Mutating a minibinder against a DUF4268 domain-containing protein

The target is a DUF4268 domain-containing protein from Mucilaginibacter.

Target sequence: MDRFLEVFNSVVENNRAALEKNQISSFVEWWYDSWVLKLQKKGWSSTALHENPIHSGIFFSIWLTEKDLEKSVFNYNIHALKLRELEGYTIKSREFANDFRLAFTSDQSSWKNVSVNYGPLTLMQGYMPLVQESFEKDVDHLLKKFIPLCPIIDHLFEVRKKVK

Starting binder sequence: MTEEEKKPVTIADLWRLQDEFEELRDNFDEYVEKYGKDSGKIKEFREKVEKLYEKIEERIKRLGYKGEYNELKKDIERLMKELEELS

Backbone model:
Amino acid sequence: MDRFLEVFNSVVENNRAALEKNQISSFVEWWYDSWVLKLQKKGWSSTALHENPIHSGIFFSIWLTEKDLEKSVFNYNIHALKLRELEGYTIKSREFANDFRLAFTSDQSSWKNVSVNYGPLTLMQGYMPLVQESFEKDVDHLLKKFIPLCPIIDHLFEVRKKVK
Amino acid sequence: MTEEEKKPVTIADLWRLQDEFEELRDNFDEYVEKYGKDSGKIKEFREKVEKLYEKIEERIKRLGYKGEYNELKKDIERLMKELEELS
């Protein structure tokens, strides 16, 4: 049961230097009946109405549920929250998502089972086979694939900064 | 007992409902921007918002108090108020 959170924690620790270099925080939780790993660069946080920074802004996620276990899969995505409310930015969620998806086009074929056809807050989402022997390696691989996407997201925020 | 009330309350369920709201919010804002506030689609938007509100209320009822669903409920209530003011 806690095996999945142990794998998530192990992968985070194995990548600590890269995460710190990129100013990426990690969250490993049992949350809403799901085993969840979230990654968020500090500049992506909302300062608006929320007091909990982990559900504001943009984050990378890797997760599974008991139902996903039954199907032998686990999931990943890039999810946004409250983008229209981010302090210091003028963001239309649909436009942000469309711009991300355009920039993501060249990477899309390398992501297993990924779709960009979700709503404006789920920028991309996919899944992978859950294979016990390779699960930790597969999670490690996904984390390493997420990190190079940070400049794309940074750019999308940068061009949306309010002029003062 | 309805099948909607049986859906598991997972992180993916929360994200899906947040997405559903954001699409509705975006669609409403774009419609108003293009056709103005005296649009003929206000009833259609009101109906969609009410259905989403019922979904959120159902989750809150099963969970008790849960901050993220309550925050989404407040967002929906703001849109409902905007729709009432257009009537």

Every structure and binding outcome here comes from computation rather than experiment.

1. Changing binder arginine 78 to lysine is predicted to leave binding about the same. In helix 3, Arg78 forms a salt bridge with target Glu85 but also lies near the positive target Lys82. The lysine makes no steady contact, and the bridge from binder Asp29 to target Arg84 also disappears. Lost attraction may be offset by lost repulsion. The starting design remains the current lead.

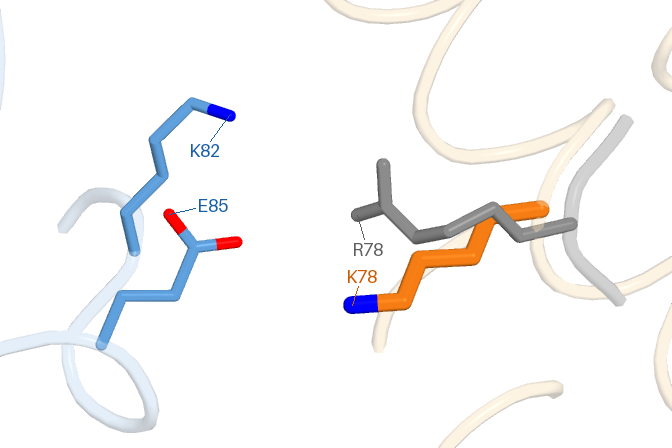
Binder arginine 78 (gray) to lysine (orange), with target Lys82 and Glu85 (blue). Here and below, any dashes link polar atoms that lie close in one sampled model; some don't hold up in repeat predictions, and the text doesn't count them.

2. For binder glutamate 71 to alanine, the computed verdict is neutral. This helix 3 glutamate rests against target His55, whereas alanine only grazes target Lys82. The histidine contact appears dispensable, and the mutation is not kept.

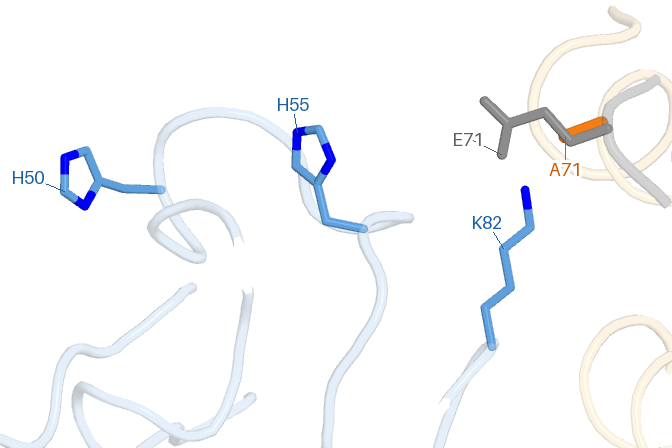
Glutamate 71 to alanine, with target His50, His55 and Lys82.

3. The mutant combining binder glutamine 18 to methionine and aspartate 29 to serine is predicted to perform far worse than the current lead. In helix 1, Gln18 hydrogen-bonds to target His79 and touches target Leu81, while Asp29 pairs with target Arg84. Methionine lacks the amide and serine the charge for those polar interactions. The mutant cannot be placed reliably on the target, however, and neither mutation can be singled out.

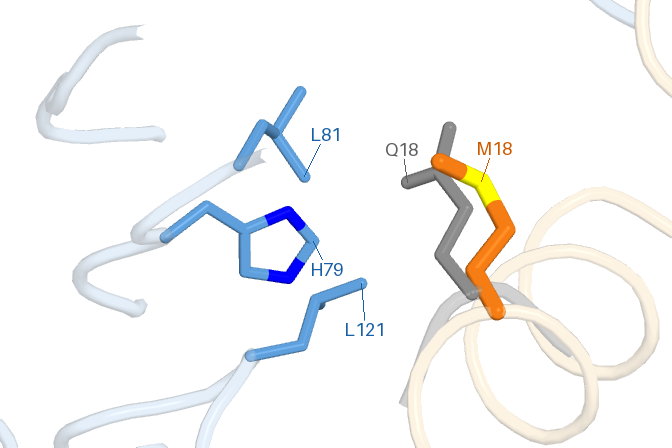
Glutamine 18 to methionine, with target His79, Leu81 and Leu121.

4. Binder glutamate 23 to aspartate and glutamate 71 to glycine are evaluated together, and the prediction is neutral. Asp23, in helix 1, keeps the contact with target Pro120 and adds a salt bridge to target Arg94. Gly71 gives up target His55, as alanine does. The exchange brings no net advantage, and the current lead stands.

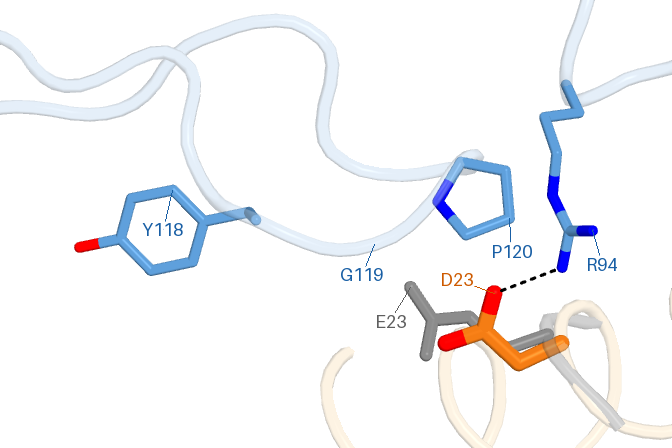
Glutamate 23 to aspartate, with target Arg94 and Pro120.

5. With binder glutamate 30 to alanine, predicted affinity stays flat. Alanine removes a salt bridge between helix 1 and target Arg94 and offers no lasting contact in return. Water competes well for exposed charges, which may explain why this bridge counts for little. The mutation is set aside.

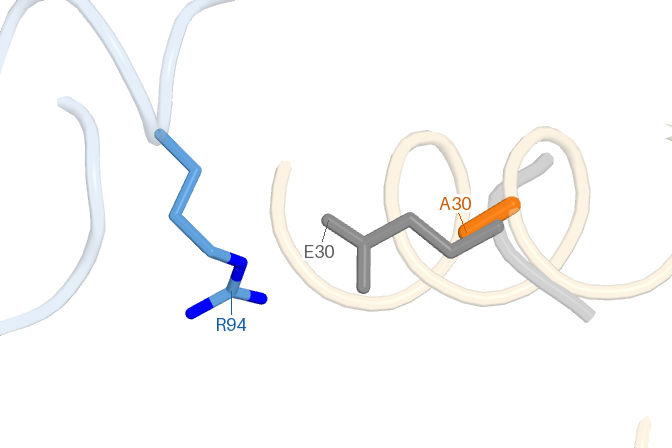
Glutamate 30 to alanine, with target Arg94.

6. Introducing binder isoleucine 11 to leucine and glutamine 18 to tyrosine is expected to lower binding. At the start of helix 1, Ile11 nestles against target Trp31, Tyr32, Ser34, Val36 and Trp63; leucine retains that packing only with Trp31 and Tyr32. Tyr18 lies against target Ile54, Leu81 and Lys82 but loses the hydrogen bond to target His79. Neighboring contacts also shift, suggesting that one or both mutations reseat the helix less favorably.

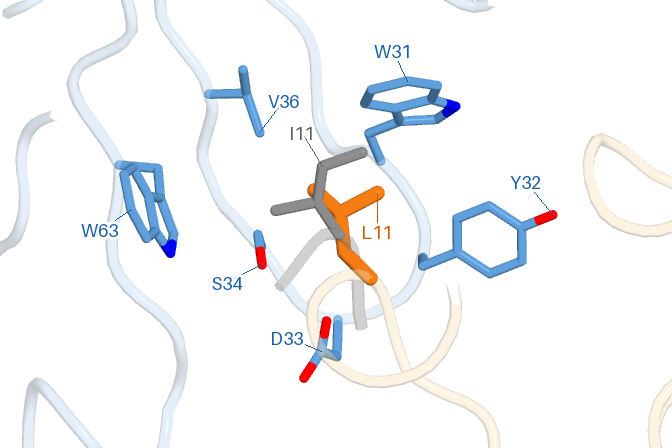
Isoleucine 11 to leucine, with target Trp31, Tyr32, Ser34, Val36 and Trp63.

7. For binder aspartate 19 to phenylalanine with aspartate 75 to asparagine, the computed verdict is strongly destabilizing for binding. Asp19, in helix 1, hydrogen-bonds to the target loop at Leu121 and Thr122, and Asp75, in helix 3, pairs with target Lys82. No dependable bound arrangement emerges for the mutant. A bulky nonpolar ring plausibly suits the loop's backbone poorly, but the lost charge at position 75 may also matter.

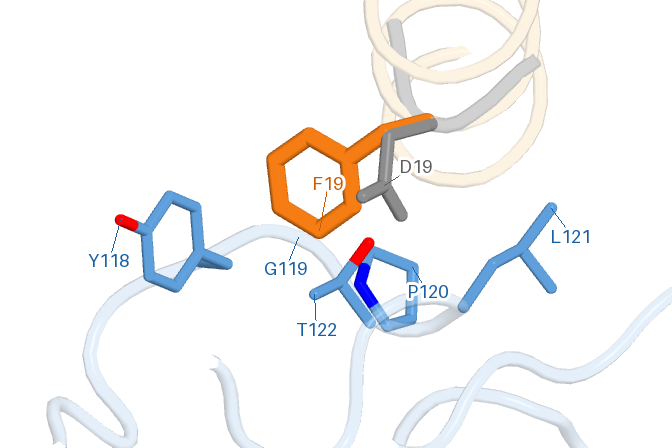
Aspartate 19 to phenylalanine, overlaid on the earlier design's pose, with target Tyr118 through Thr122.

8. The mutant carrying binder glutamine 18 to lysine and glutamate 23 to glutamine is predicted to fare far worse than the current lead. Gln23 still meets target Pro120, but Lys18 abandons target His79 and Leu81 and only brushes target Leu121. Binder Ile11 also loses backbone hydrogen bonds to target Tyr32 and Ser34. Gln18 looks valuable, since each mutant replacing it does poorly, although each carries a second mutation.

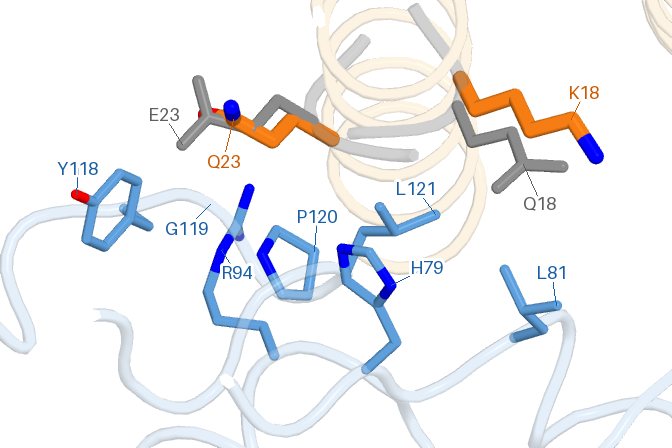
Glutamine 18 to lysine and glutamate 23 to glutamine, with target His79, Leu81, Pro120 and Leu121.

9. Binder aspartate 19 to asparagine and aspartate 26 to glutamate are evaluated together, and the prediction is favorable. Asn19 preserves the hydrogen bonds to target Leu121 and Thr122 and adds packing against target Pro120. Farther along helix 1, Glu26 gives up a salt bridge to target Arg84 but hydrogen-bonds to the backbone of target Ser93 as well as Arg94. A closer fit at either site could explain the gain. Both mutations enter the current lead.

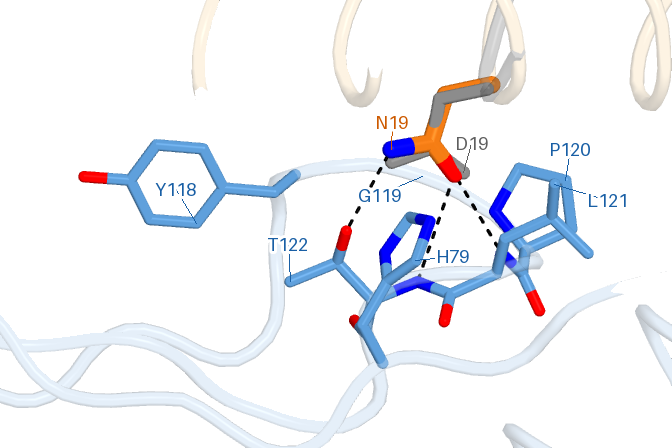
Aspartate 19 to asparagine, with target His79 and Tyr118 through Thr122.

10. With binder alanine 12 to glycine and glutamate 30 to phenylalanine, predicted affinity is about level. Position 12, in helix 1, only skims target Trp63 either way. Phe30 finds no steady partner, and binder Glu26 takes over the salt bridge to target Arg94. Glu30 again seems optional, and neither mutation is kept.

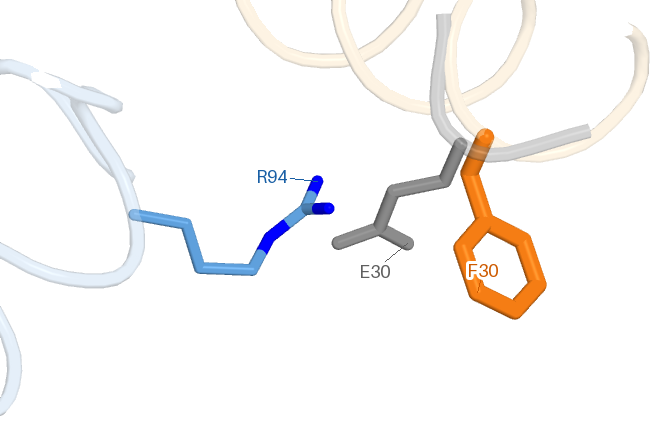
Glutamate 30 to phenylalanine, with target Arg94.

11. Introducing binder glutamate 22 to arginine and glutamate 68 to lysine is expected to lower binding sharply. Glu22, in helix 1, pairs with target Arg84 and hydrogen-bonds to target Ser93. Glu68, in helix 3, lies against target Trp31 and hydrogen-bonds to target Tyr32 and His55. The mutant's placement is too uncertain to give contacts. Repulsion between Arg22 and target Arg84 is plausible, but either charge reversal could be responsible.

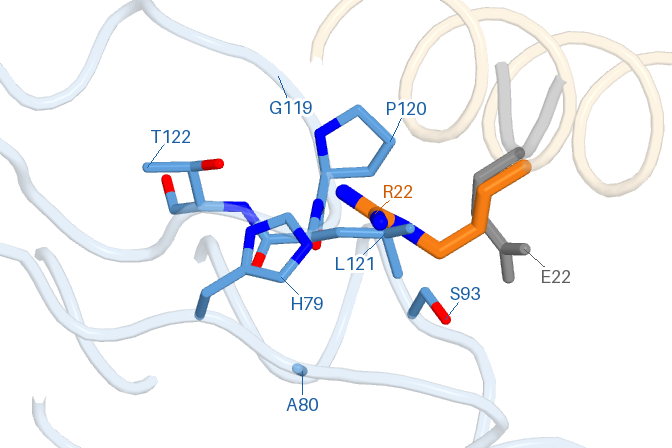
Glutamate 22 to arginine, overlaid on the earlier design's pose, with target Ser93, Pro120 and Leu121.

12. For binder glutamate 33 to glutamine, the computed verdict is neutral. Both side chains hardly reach target Lys92 from helix 1, so the charge probably contributes little. The current lead is unchanged.

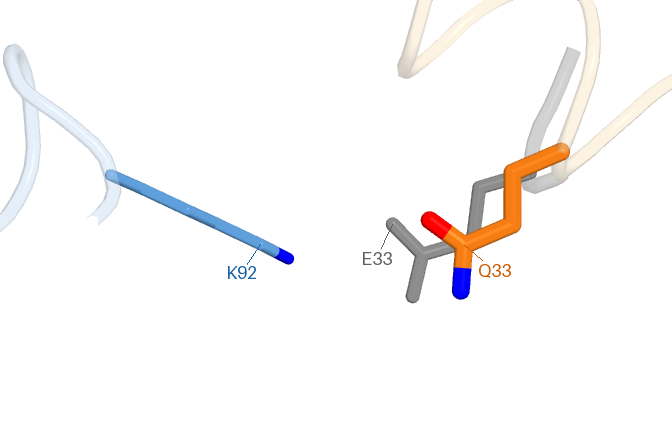
Glutamate 33 to glutamine, with target Lys92.

13. The binder mutant tryptophan 15 to leucine is predicted to perform far worse than the current lead. From helix 1, Trp15 spreads across the target's strands at Phe59, Ser61, Trp63, Asn77 and His79. Leucine reaches only His79, and binder Gln18 and Asn19 lose hydrogen bonds to target His79 and the target Thr122 backbone, respectively. The broad ring apparently both covers this surface and positions its neighbors.

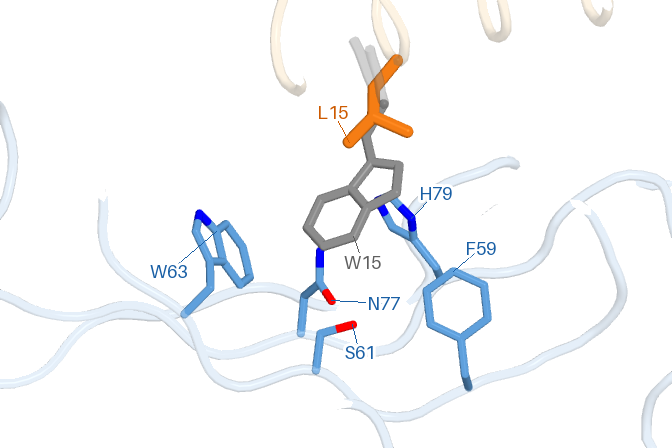
Tryptophan 15 to leucine, with target Phe59, Ser61, Trp63, Asn77 and His79.

14. Binder tryptophan 15 to aspartate is evaluated, and the prediction is unfavorable. Aspartate also forfeits most of the ring's packing, but it hydrogen-bonds to target Asn77 and His79. Those bonds may explain why the loss is smaller than with leucine: the site is partly polar, and hydrophobicity alone does not seem to satisfy it. Trp15 stays.

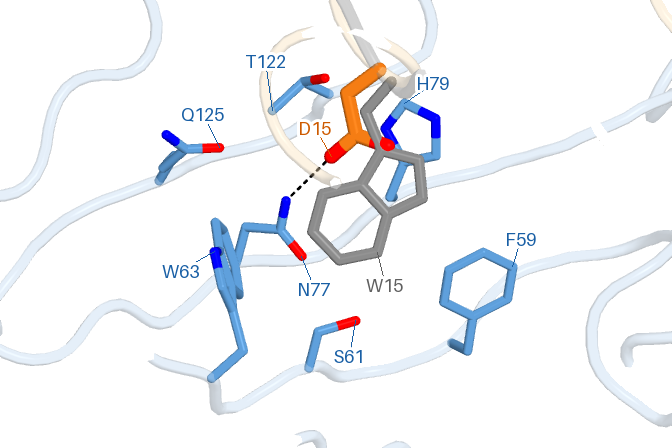
Tryptophan 15 to aspartate, with target Phe59, Trp63, Asn77 and His79.

15. With binder arginine 25 to glutamine, predicted affinity holds steady. Glutamine keeps this helix 1 position against target Arg84 while removing a close approach of like charges. That repulsion appears to cost little, and the current lead retains arginine.

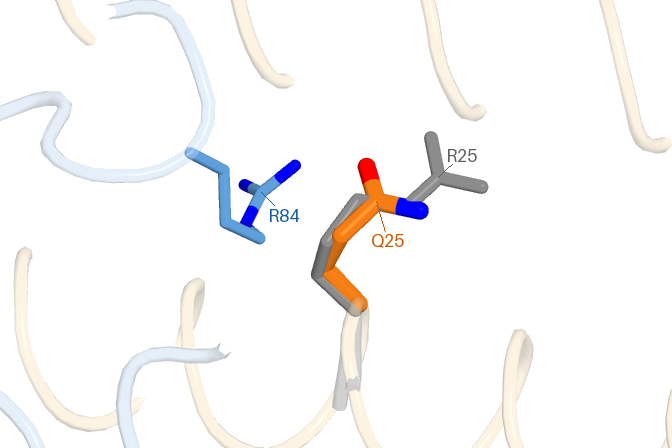
Arginine 25 to glutamine, with target Arg84.

16. Changing binder isoleucine 11 to proline is predicted to raise binding. Proline loses the backbone hydrogen bonds to target Tyr32 and Ser34, but packs against Tyr32 in addition to target Trp31, Ser34 and Trp63. Binder Val9 now touches target Tyr32, and binder Leu14 and Trp15 reach target Trp31. Proline is well tolerated at the start of a helix, and its compact ring may let this region settle closer to the aromatic side chains. The mutation is kept.

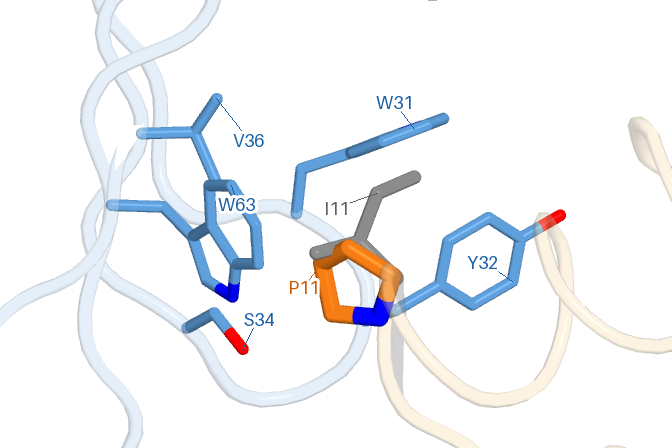
Isoleucine 11 to proline, with target Trp31, Tyr32, Ser34, Val36 and Trp63.

The best design overall combines isoleucine 11 to proline, aspartate 19 to asparagine and aspartate 26 to glutamate. It is predicted to bind far better than the starting design, with a confidently modelled interface.

Final binder sequence: MTEEEKKPVTPADLWRLQNEFEELRENFDEYVEKYGKDSGKIKEFREKVEKLYEKIEERIKRLGYKGEYNELKKDIERLMKELEELS

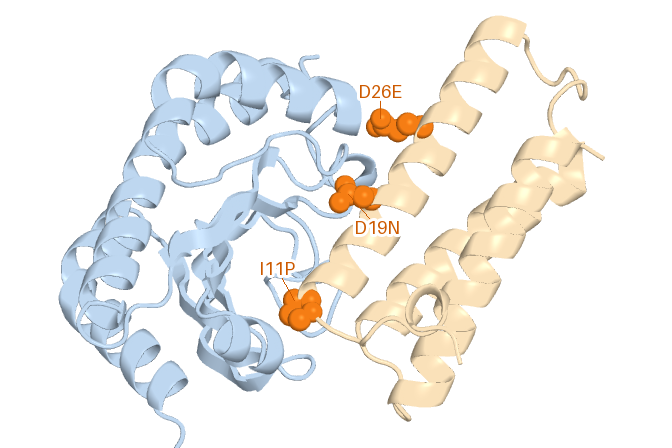
The final complex, with the target pale blue, the binder pale orange and the side chains that differ from the start as orange spheres.

The predictions favor an interface carried mainly by binder helix 1. The clearest evidence supports a broad tryptophan ring at position 15, covering the target's strands, and a compact proline at 11, beside target Trp31 and Tyr32. Paired mutations suggest glutamine at 18 for target His79, asparagine at 19 for the target loop around Leu121, glutamate at 22 for target Arg84, and glutamate at 26 for the backbone of target Ser93 and Arg94. Binder Glu68 may add support from helix 3.

The predictions discourage shrinking binder Trp15 and, with less certainty about individual causes, replacing Gln18, putting a bulky nonpolar group at 19 or reversing the charges at 22 and 68. Binder positions 25, 30, 33, 71 and 78 tolerate the substitutions tried. Close packing and well-placed hydrogen bonds therefore appear to matter more to this target than adjustments to peripheral charges.